User: How can a nanobody cover exposed hydrophobic side chains on helices while accommodating the polar residues around them? My target is a tetratricopeptide repeat protein from Oscillatoriophycideae.

Target: MAACNNAETLAPNDLNIKDSRGLVRALTGDNKGAIEDFQAFIQGTNNREAEERRQSWINDLENNQNPFTSEELDKLKKESESN

Starting nanobody: DVQLVESGGGLVQAGGSLRVSCAASGRTSSLFAMGWFRQAPGKEREFVAAIELSGGTTYYADSVKGRFTISRDSAKNTVYLQMNSLKPEDTAVYYCAATRRNDIAGFLAGLGDNYWGQGTQVTVSS

A model of the two together, with the target as the first chain:
């Protein structure tokens, strides 16, 4: 009976996990999976800047373009440091 | 407190193979992942391959899948990159990297406070 009593949460941790998995998928060539994860992030976020950034990444991936240039990675580094 | 030393670079003809090694020393027991990045002249450093040290999960950039294999010898704290079917486009300085953070996505993106080796040159001639 020791069921895992993890509260299923769509809280920030679930959004961060999908965002991180999307990044791994994009960096390892799974563009379709990355797009799905970033779309899920967009649906769960209220942050317009974060939404617009992930939408831009989705657009690039749909066109078989790499959104993660050093300039974009620098933005991600700054986003991480602000949190 | 962790030092990474790459070796095994060199000159090889297109279609050939090369194995590079990364030996980790110092406080290595808390490392989460190790991996390889590369930087060609005039280009940005890019992710190549990584391995999680606890479960052995591997990750590869699409450009090297099927040609490169990352592996680990935990007894020697050494990570290897076997590079087969080499192309001139693989010419670069190959850097070993390691992280203590349980954040594989950040590591593959080259983000965070990672440990870096000095690099080893791989040159693939046509």

Expert: It needs side chains that match in shape as well as chemistry. All structures and outcomes here are model predictions, untested by experiment. Numbering is sequential along each chain, with no antibody scheme. Each trial is compared with the parent, the best design so far.

User: The binder's Y59 in CDR2 and L108 in CDR3 rest on target V24, A105 on S20 and L23, and L111 on L73 and K77. Good or bad for binding: Y59N+A105S+L108F+L111F?

Expert: Very bad, by prediction. No reliable pose emerges, so the loss can't be traced to one replacement.

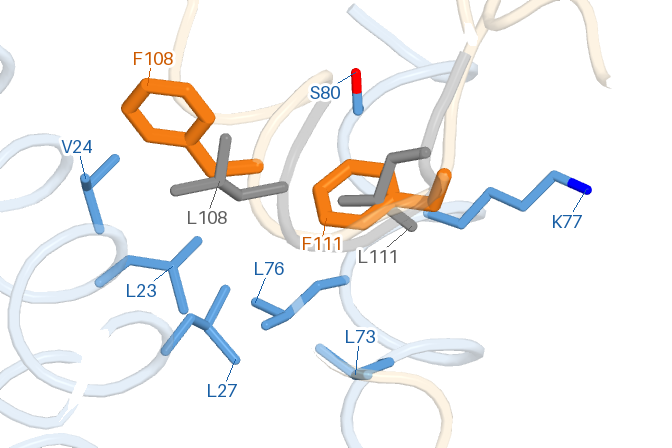
L111F and L108F near target V24, L73 and K77, with old side chains gray, new ones orange and target residues blue. These views use one predicted model apiece and draw its polar contacts as dashes; the text goes by what most predictions agree on, which may be fewer bonds.

User: Binder Y59 and L108 lie against target V24, which I104 only grazes. Would you keep the Y59F+I104L+L108F variant or drop it?

Expert: Drop it; predicted binding suffers badly. The replacements are all hydrophobic, yet the complex has no convincing arrangement.

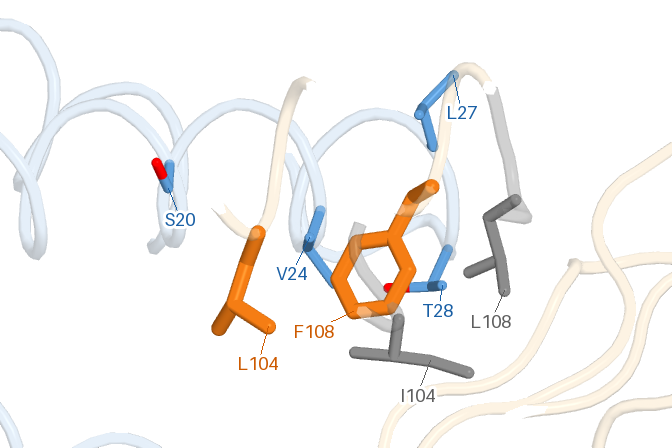
L108F and I104L beside target S20, V24 and L27.

User: What verdict would you give L108F alone, replacing the leucine on target V24?

Expert: Unfavourable; modelled binding goes far down. This replacement suffices to leave the pose uncertain, suggesting that a rigid aromatic ring fits poorly where leucine sits.

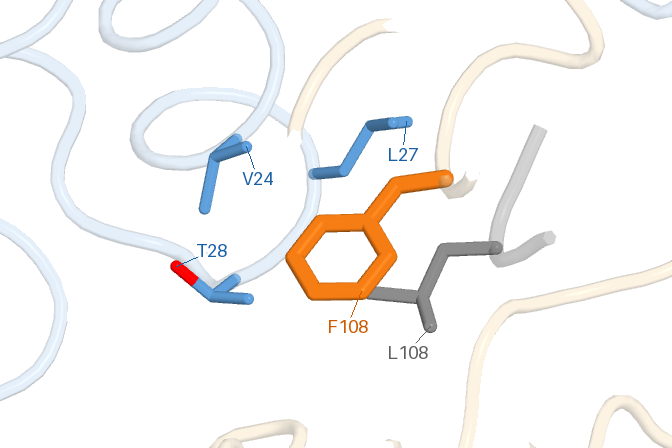
L108F beside target V24, L27 and T28.

User: In CDR3, I104 and L108 meet target V24, A105 meets S20 and L23, and L111 meets L73 and K77. Should I prioritize I104F+A105S+L108R+L111I?

Expert: No; expected binding falls steeply, with no dependable pose. Putting a charge against target V24 may contribute, though nothing isolates it.

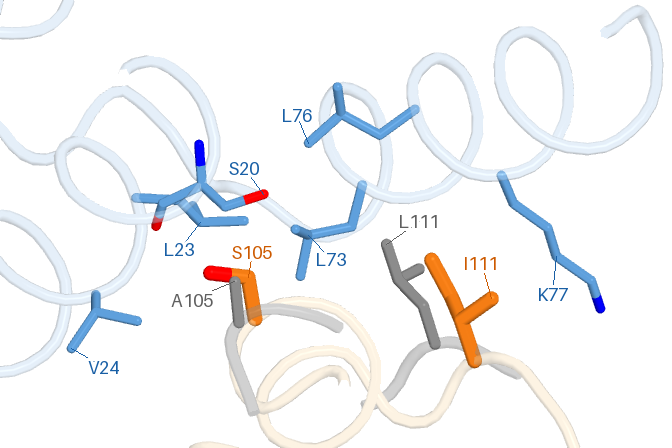
L111I and A105S, laid onto the parent's pose, near target S20, L23 and L73.

User: Binder A109 brushes target L23, L27 and L73, while I104 and L108 face V24. Does I104V+L108E+A109Y cost us anything?

Expert: Yes, much predicted binding is lost, and the placement is unresolved. Burying glutamate or crowding in tyrosine could each be costly.

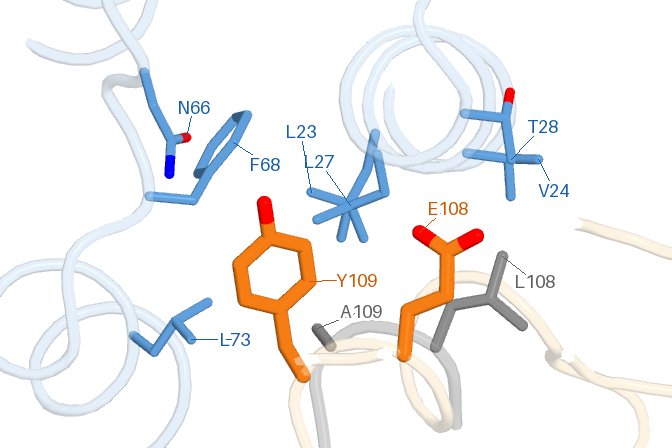
A109Y and L108E, laid onto the parent's pose, near target L23, V24 and L27.

User: The binder's own T28, in CDR1, has no lasting target contact. What's the verdict on T28A?

Expert: Neutral. Computed binding is about unchanged, so the parent stays. Alanine makes no steady contact either, and binder L111 loses its packing on target K77 at no evident cost.

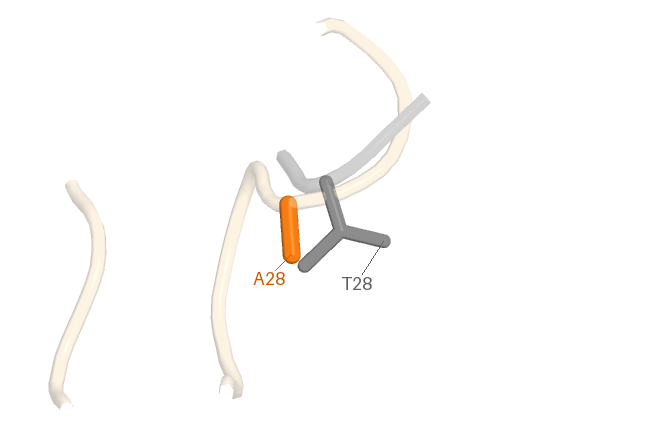
Binder T28A, with no target residue close enough to draw.

User: Good or bad for binding: A109L, where alanine just reaches target L23, L27 and L73?

Expert: Good; predicted binding improves, and this becomes the parent. Leucine packs against all of those and target F68, although binder L111 slips off K77. It probably fills a hydrophobic hollow between the helices that alanine leaves mostly empty.

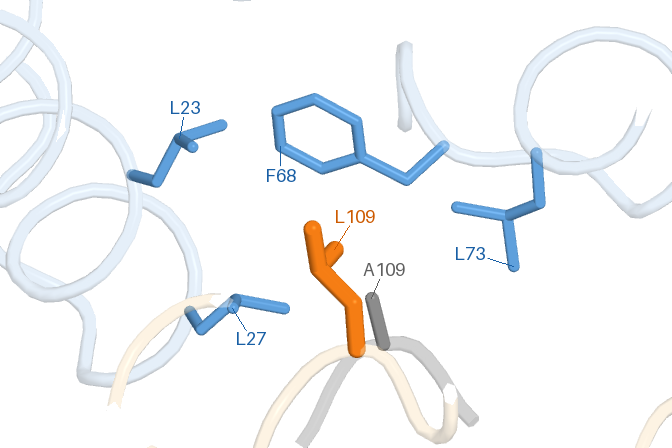
A109L among target L23, L27, F68 and L73.

User: Binder L109 now occupies that hollow, with Y59, I104 and L108 around target V24. Would you keep Y59V+I104L+L108F+L109R or drop it?

Expert: Drop it; modelled binding suffers heavily and no clear pose remains. L108F is already harmful alone, and arginine would probably bury a charge among nonpolar residues.

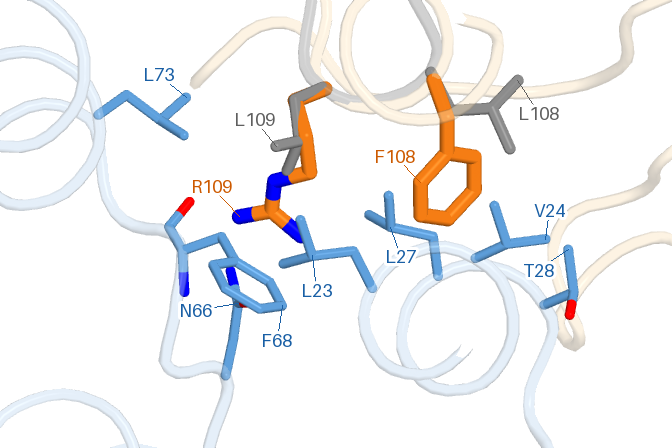
L109R and L108F, laid onto the parent's pose, near target V24, L27 and F68.

User: Binder L111 rests on target L73, while R101, G112 and D113 have no steady partners. What verdict would you give R101E+L111I+G112L+D113N?

Expert: Favourable; expected binding goes up, and all four enter the parent. I111 packs against target L73, L76 and K77, and N113 skims K77 and E81. E101 and L112 make no stable contact, and binder E44 loses its hydrogen bond to the backbone of target S70. Isoleucine's branching may suit this helix, and removing aspartate may ease repulsion from E81, but the credit can't be divided.

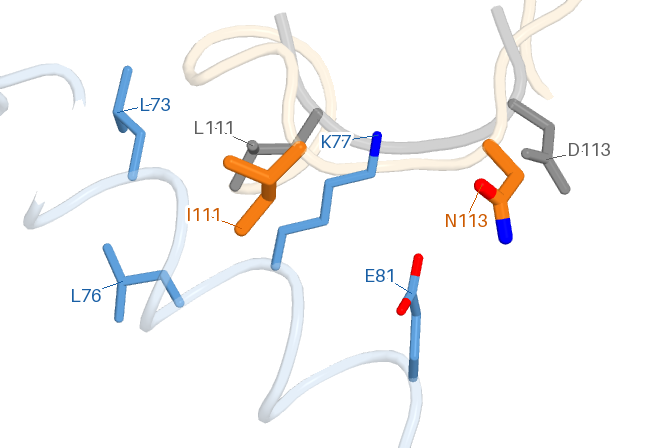
L111I and D113N beside target L73, L76, K77 and E81.

User: Binder L108 covers target V24, L109 the hollow, and I111 L73, L76 and K77. Should I prioritize L108I+L109Y+I111S?

Expert: No; predicted binding falls sharply, without a trustworthy pose. Serine offers little nonpolar surface, and tyrosine may overfill the hollow.

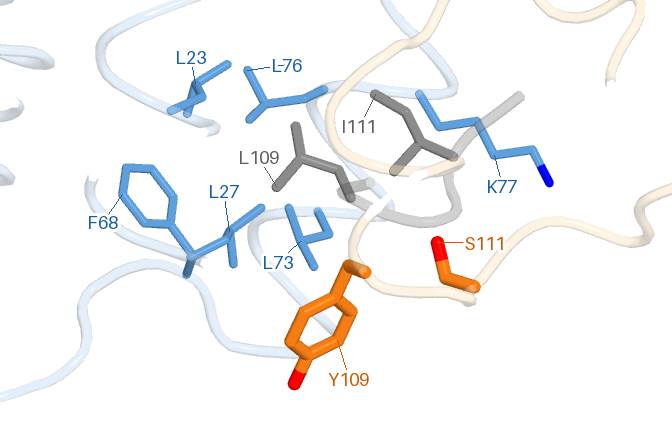
L109Y and I111S near target L27, F68, L73 and L76.

User: Binder G55 in CDR2 and G106 in CDR3 lack steady contacts, and N113 skims target K77 and E81. Does G55S+G106Y+N113R cost us anything?

Expert: No, it gains predicted binding, and all three carry forward. Y106 lies against target L23 and S80, while S55 finds no regular partner and R113 only grazes E81. The ring plausibly helps by covering surface that glycine cannot, though it isn't tested alone.

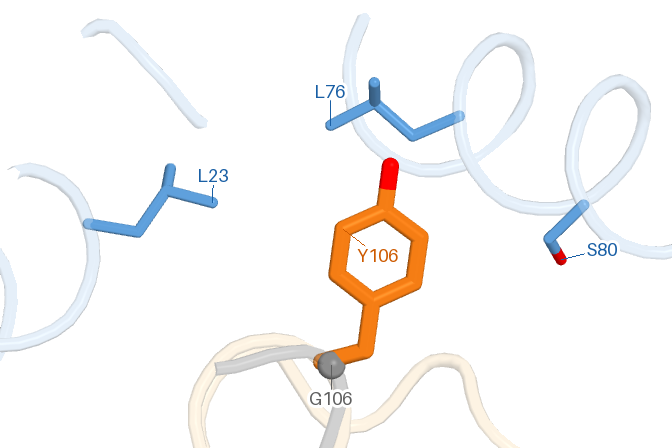
G106Y beside target L23, L76 and S80.

User: Binder Y59 touches target V24, Y106 touches L23 and S80, and L109 fills the hollow. What's the verdict on Y59R+Y106E+L109F?

Expert: Unfavourable, with far weaker computed binding and no settled pose. Trading both tyrosines for charged residues may sacrifice packing, and phenylalanine may be too bulky.

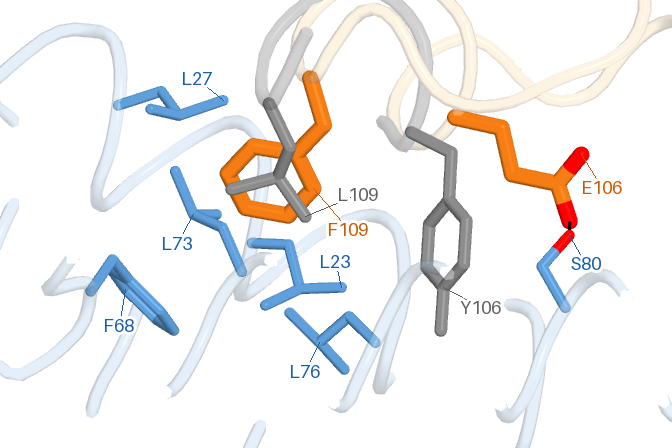
L109F and Y106E near target L23, F68 and S80.

User: Binder Y59 meets target V24, A105 meets S20 and L23, Y106 meets L23 and S80, and L108 now spans V24 and L27. Good or bad for binding: Y59F+A105L+Y106E+L108R?

Expert: Bad, by a large predicted margin. The binder can't be placed with confidence, perhaps because the new charges face hydrophobic surface.

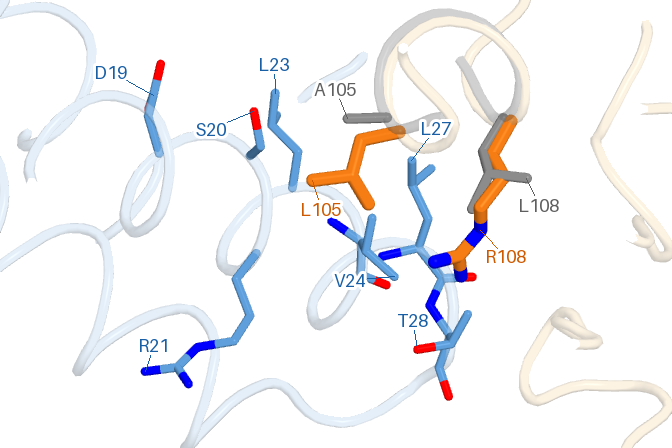
A105L and L108R, laid onto the parent's pose, near target S20, V24 and L27.

User: Would you keep Y59R+A105G+I111L+R113Y or drop it? Binder Y59 contacts target V24, A105 contacts S20 and L23, I111 spans L73, L76 and K77, and R113 grazes E81.

Expert: Drop it; expected binding suffers greatly, and the pose is uncertain. Glycine removes a packing methyl and may loosen the loop, but the other replacements could matter as much.

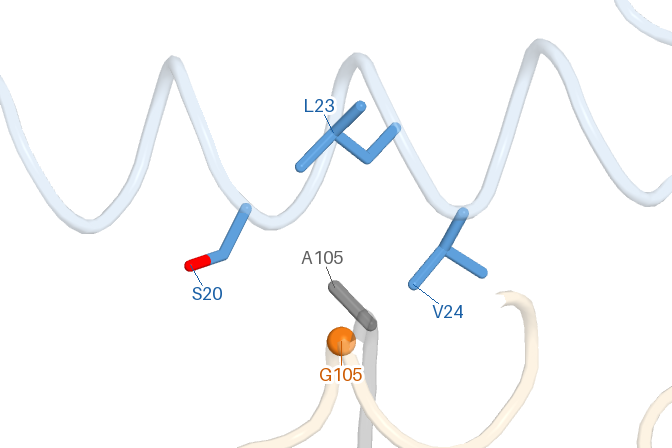
A105G, laid onto the parent's pose, beside target S20, L23 and V24.

User: Binder A105 and Y106 share target L23, I111 spans L73, L76 and K77, and R113 brushes E81. What verdict would you give A105V+Y106R+I111L+R113I?

Expert: Unfavourable; modelled binding goes far down. V105 retains target S20 and L23, and R106 hydrogen-bonds to S80, but neither R106 nor L109 packs against L23. L111 keeps only L76, and I113 has no steady partner. The hydrogen bond apparently can't repay the lost hydrophobic packing.

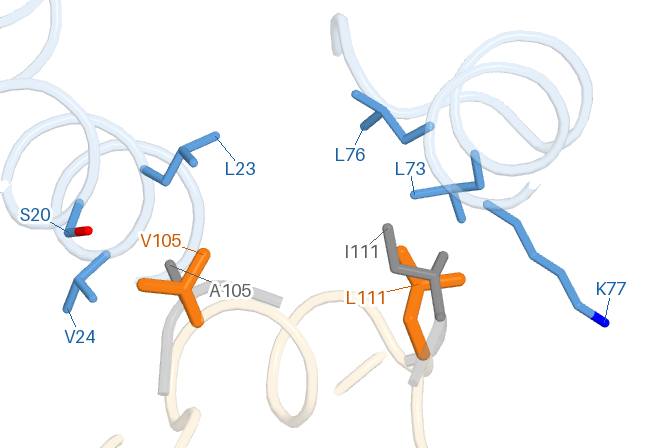
A105V and I111L near target S20, L23 and L76.

User: Binder N114, in CDR3, makes no consistent target contact. Should I prioritize N114G?

Expert: No; predicted binding falls a long way. Glycine has no steady contact either, yet binder L108 loses its packing on target L27. Direct contacts don't explain so large a drop; asparagine may help hold the loop's shape.

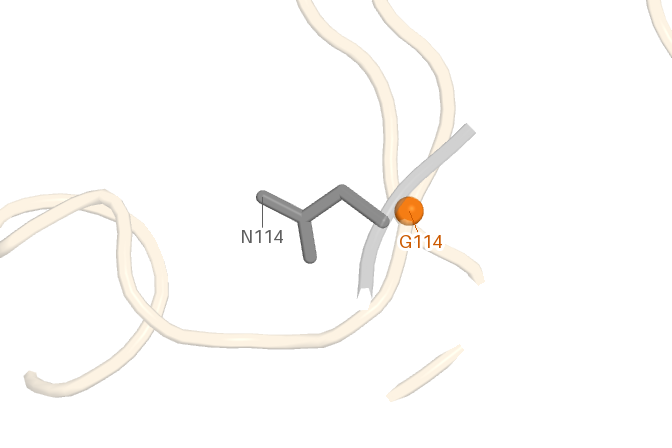
N114G, with no target residue near enough to draw.

User: Binder I104 grazes target V24, L109 fills the hollow, and I111 covers L73, L76 and K77. Does I104V+L109F+I111R cost us anything?

Expert: Yes, a great deal of computed binding is lost, along with any reliable pose. Phenylalanine may crowd the hollow, and arginine probably suits neither the target's leucines nor its positive K77.

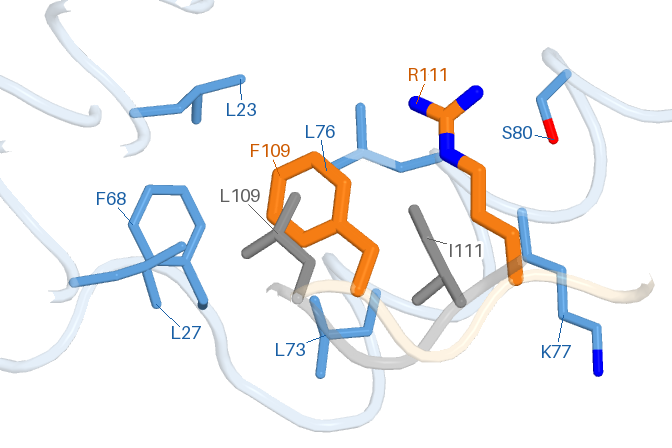
L109F and I111R, laid onto the parent's pose, near target F68, L73 and K77.

User: Which design comes out best overall?

Expert: The one carrying G55S+R101E+G106Y+A109L+L111I+G112L+D113R. It is predicted to bind far better than the start, with a confidently modelled interface.

Final nanobody: DVQLVESGGGLVQAGGSLRVSCAASGRTSSLFAMGWFRQAPGKEREFVAAIELSSGTTYYADSVKGRFTISRDSAKNTVYLQMNSLKPEDTAVYYCAATRENDIAYFLLGILRNYWGQGTQVTVSS

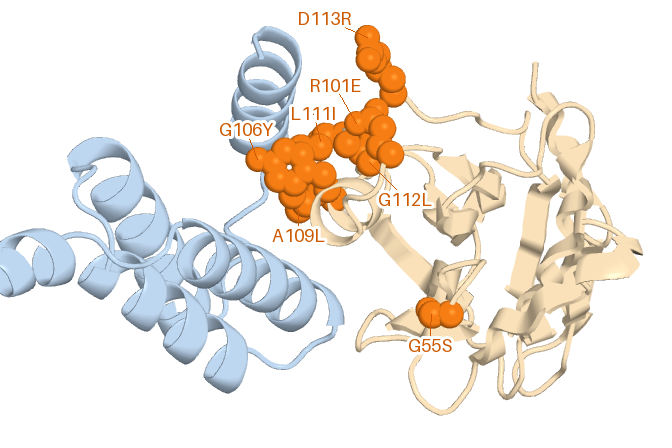
The whole final complex, target pale blue and binder pale orange, with side chains that differ from the start as orange spheres.

User: What does this target want from a binder?

Expert: The predictions favour a closely fitted, hydrophobic CDR3. The clearest evidence supports leucine at 109, among target L23, L27, F68 and L73, and leucine at 108, on V24 and L27. Grouped replacements also support isoleucine at 111 on L73, L76 and K77, tyrosine at 106 on L23 and S80, and a small alanine at 105 on S20 and L23. Outside CDR3, binder Y59 covers target V24, D62 rests on G29, and K65 hydrogen-bonds to the backbone of target T28.

They disfavour phenylalanine at binder position 108 and glycine at 114, each damaging alone. Less certainly, since these appear only in combinations, they argue against aromatic rings at 109 and charges at 59, 106, 108, 109 or 111.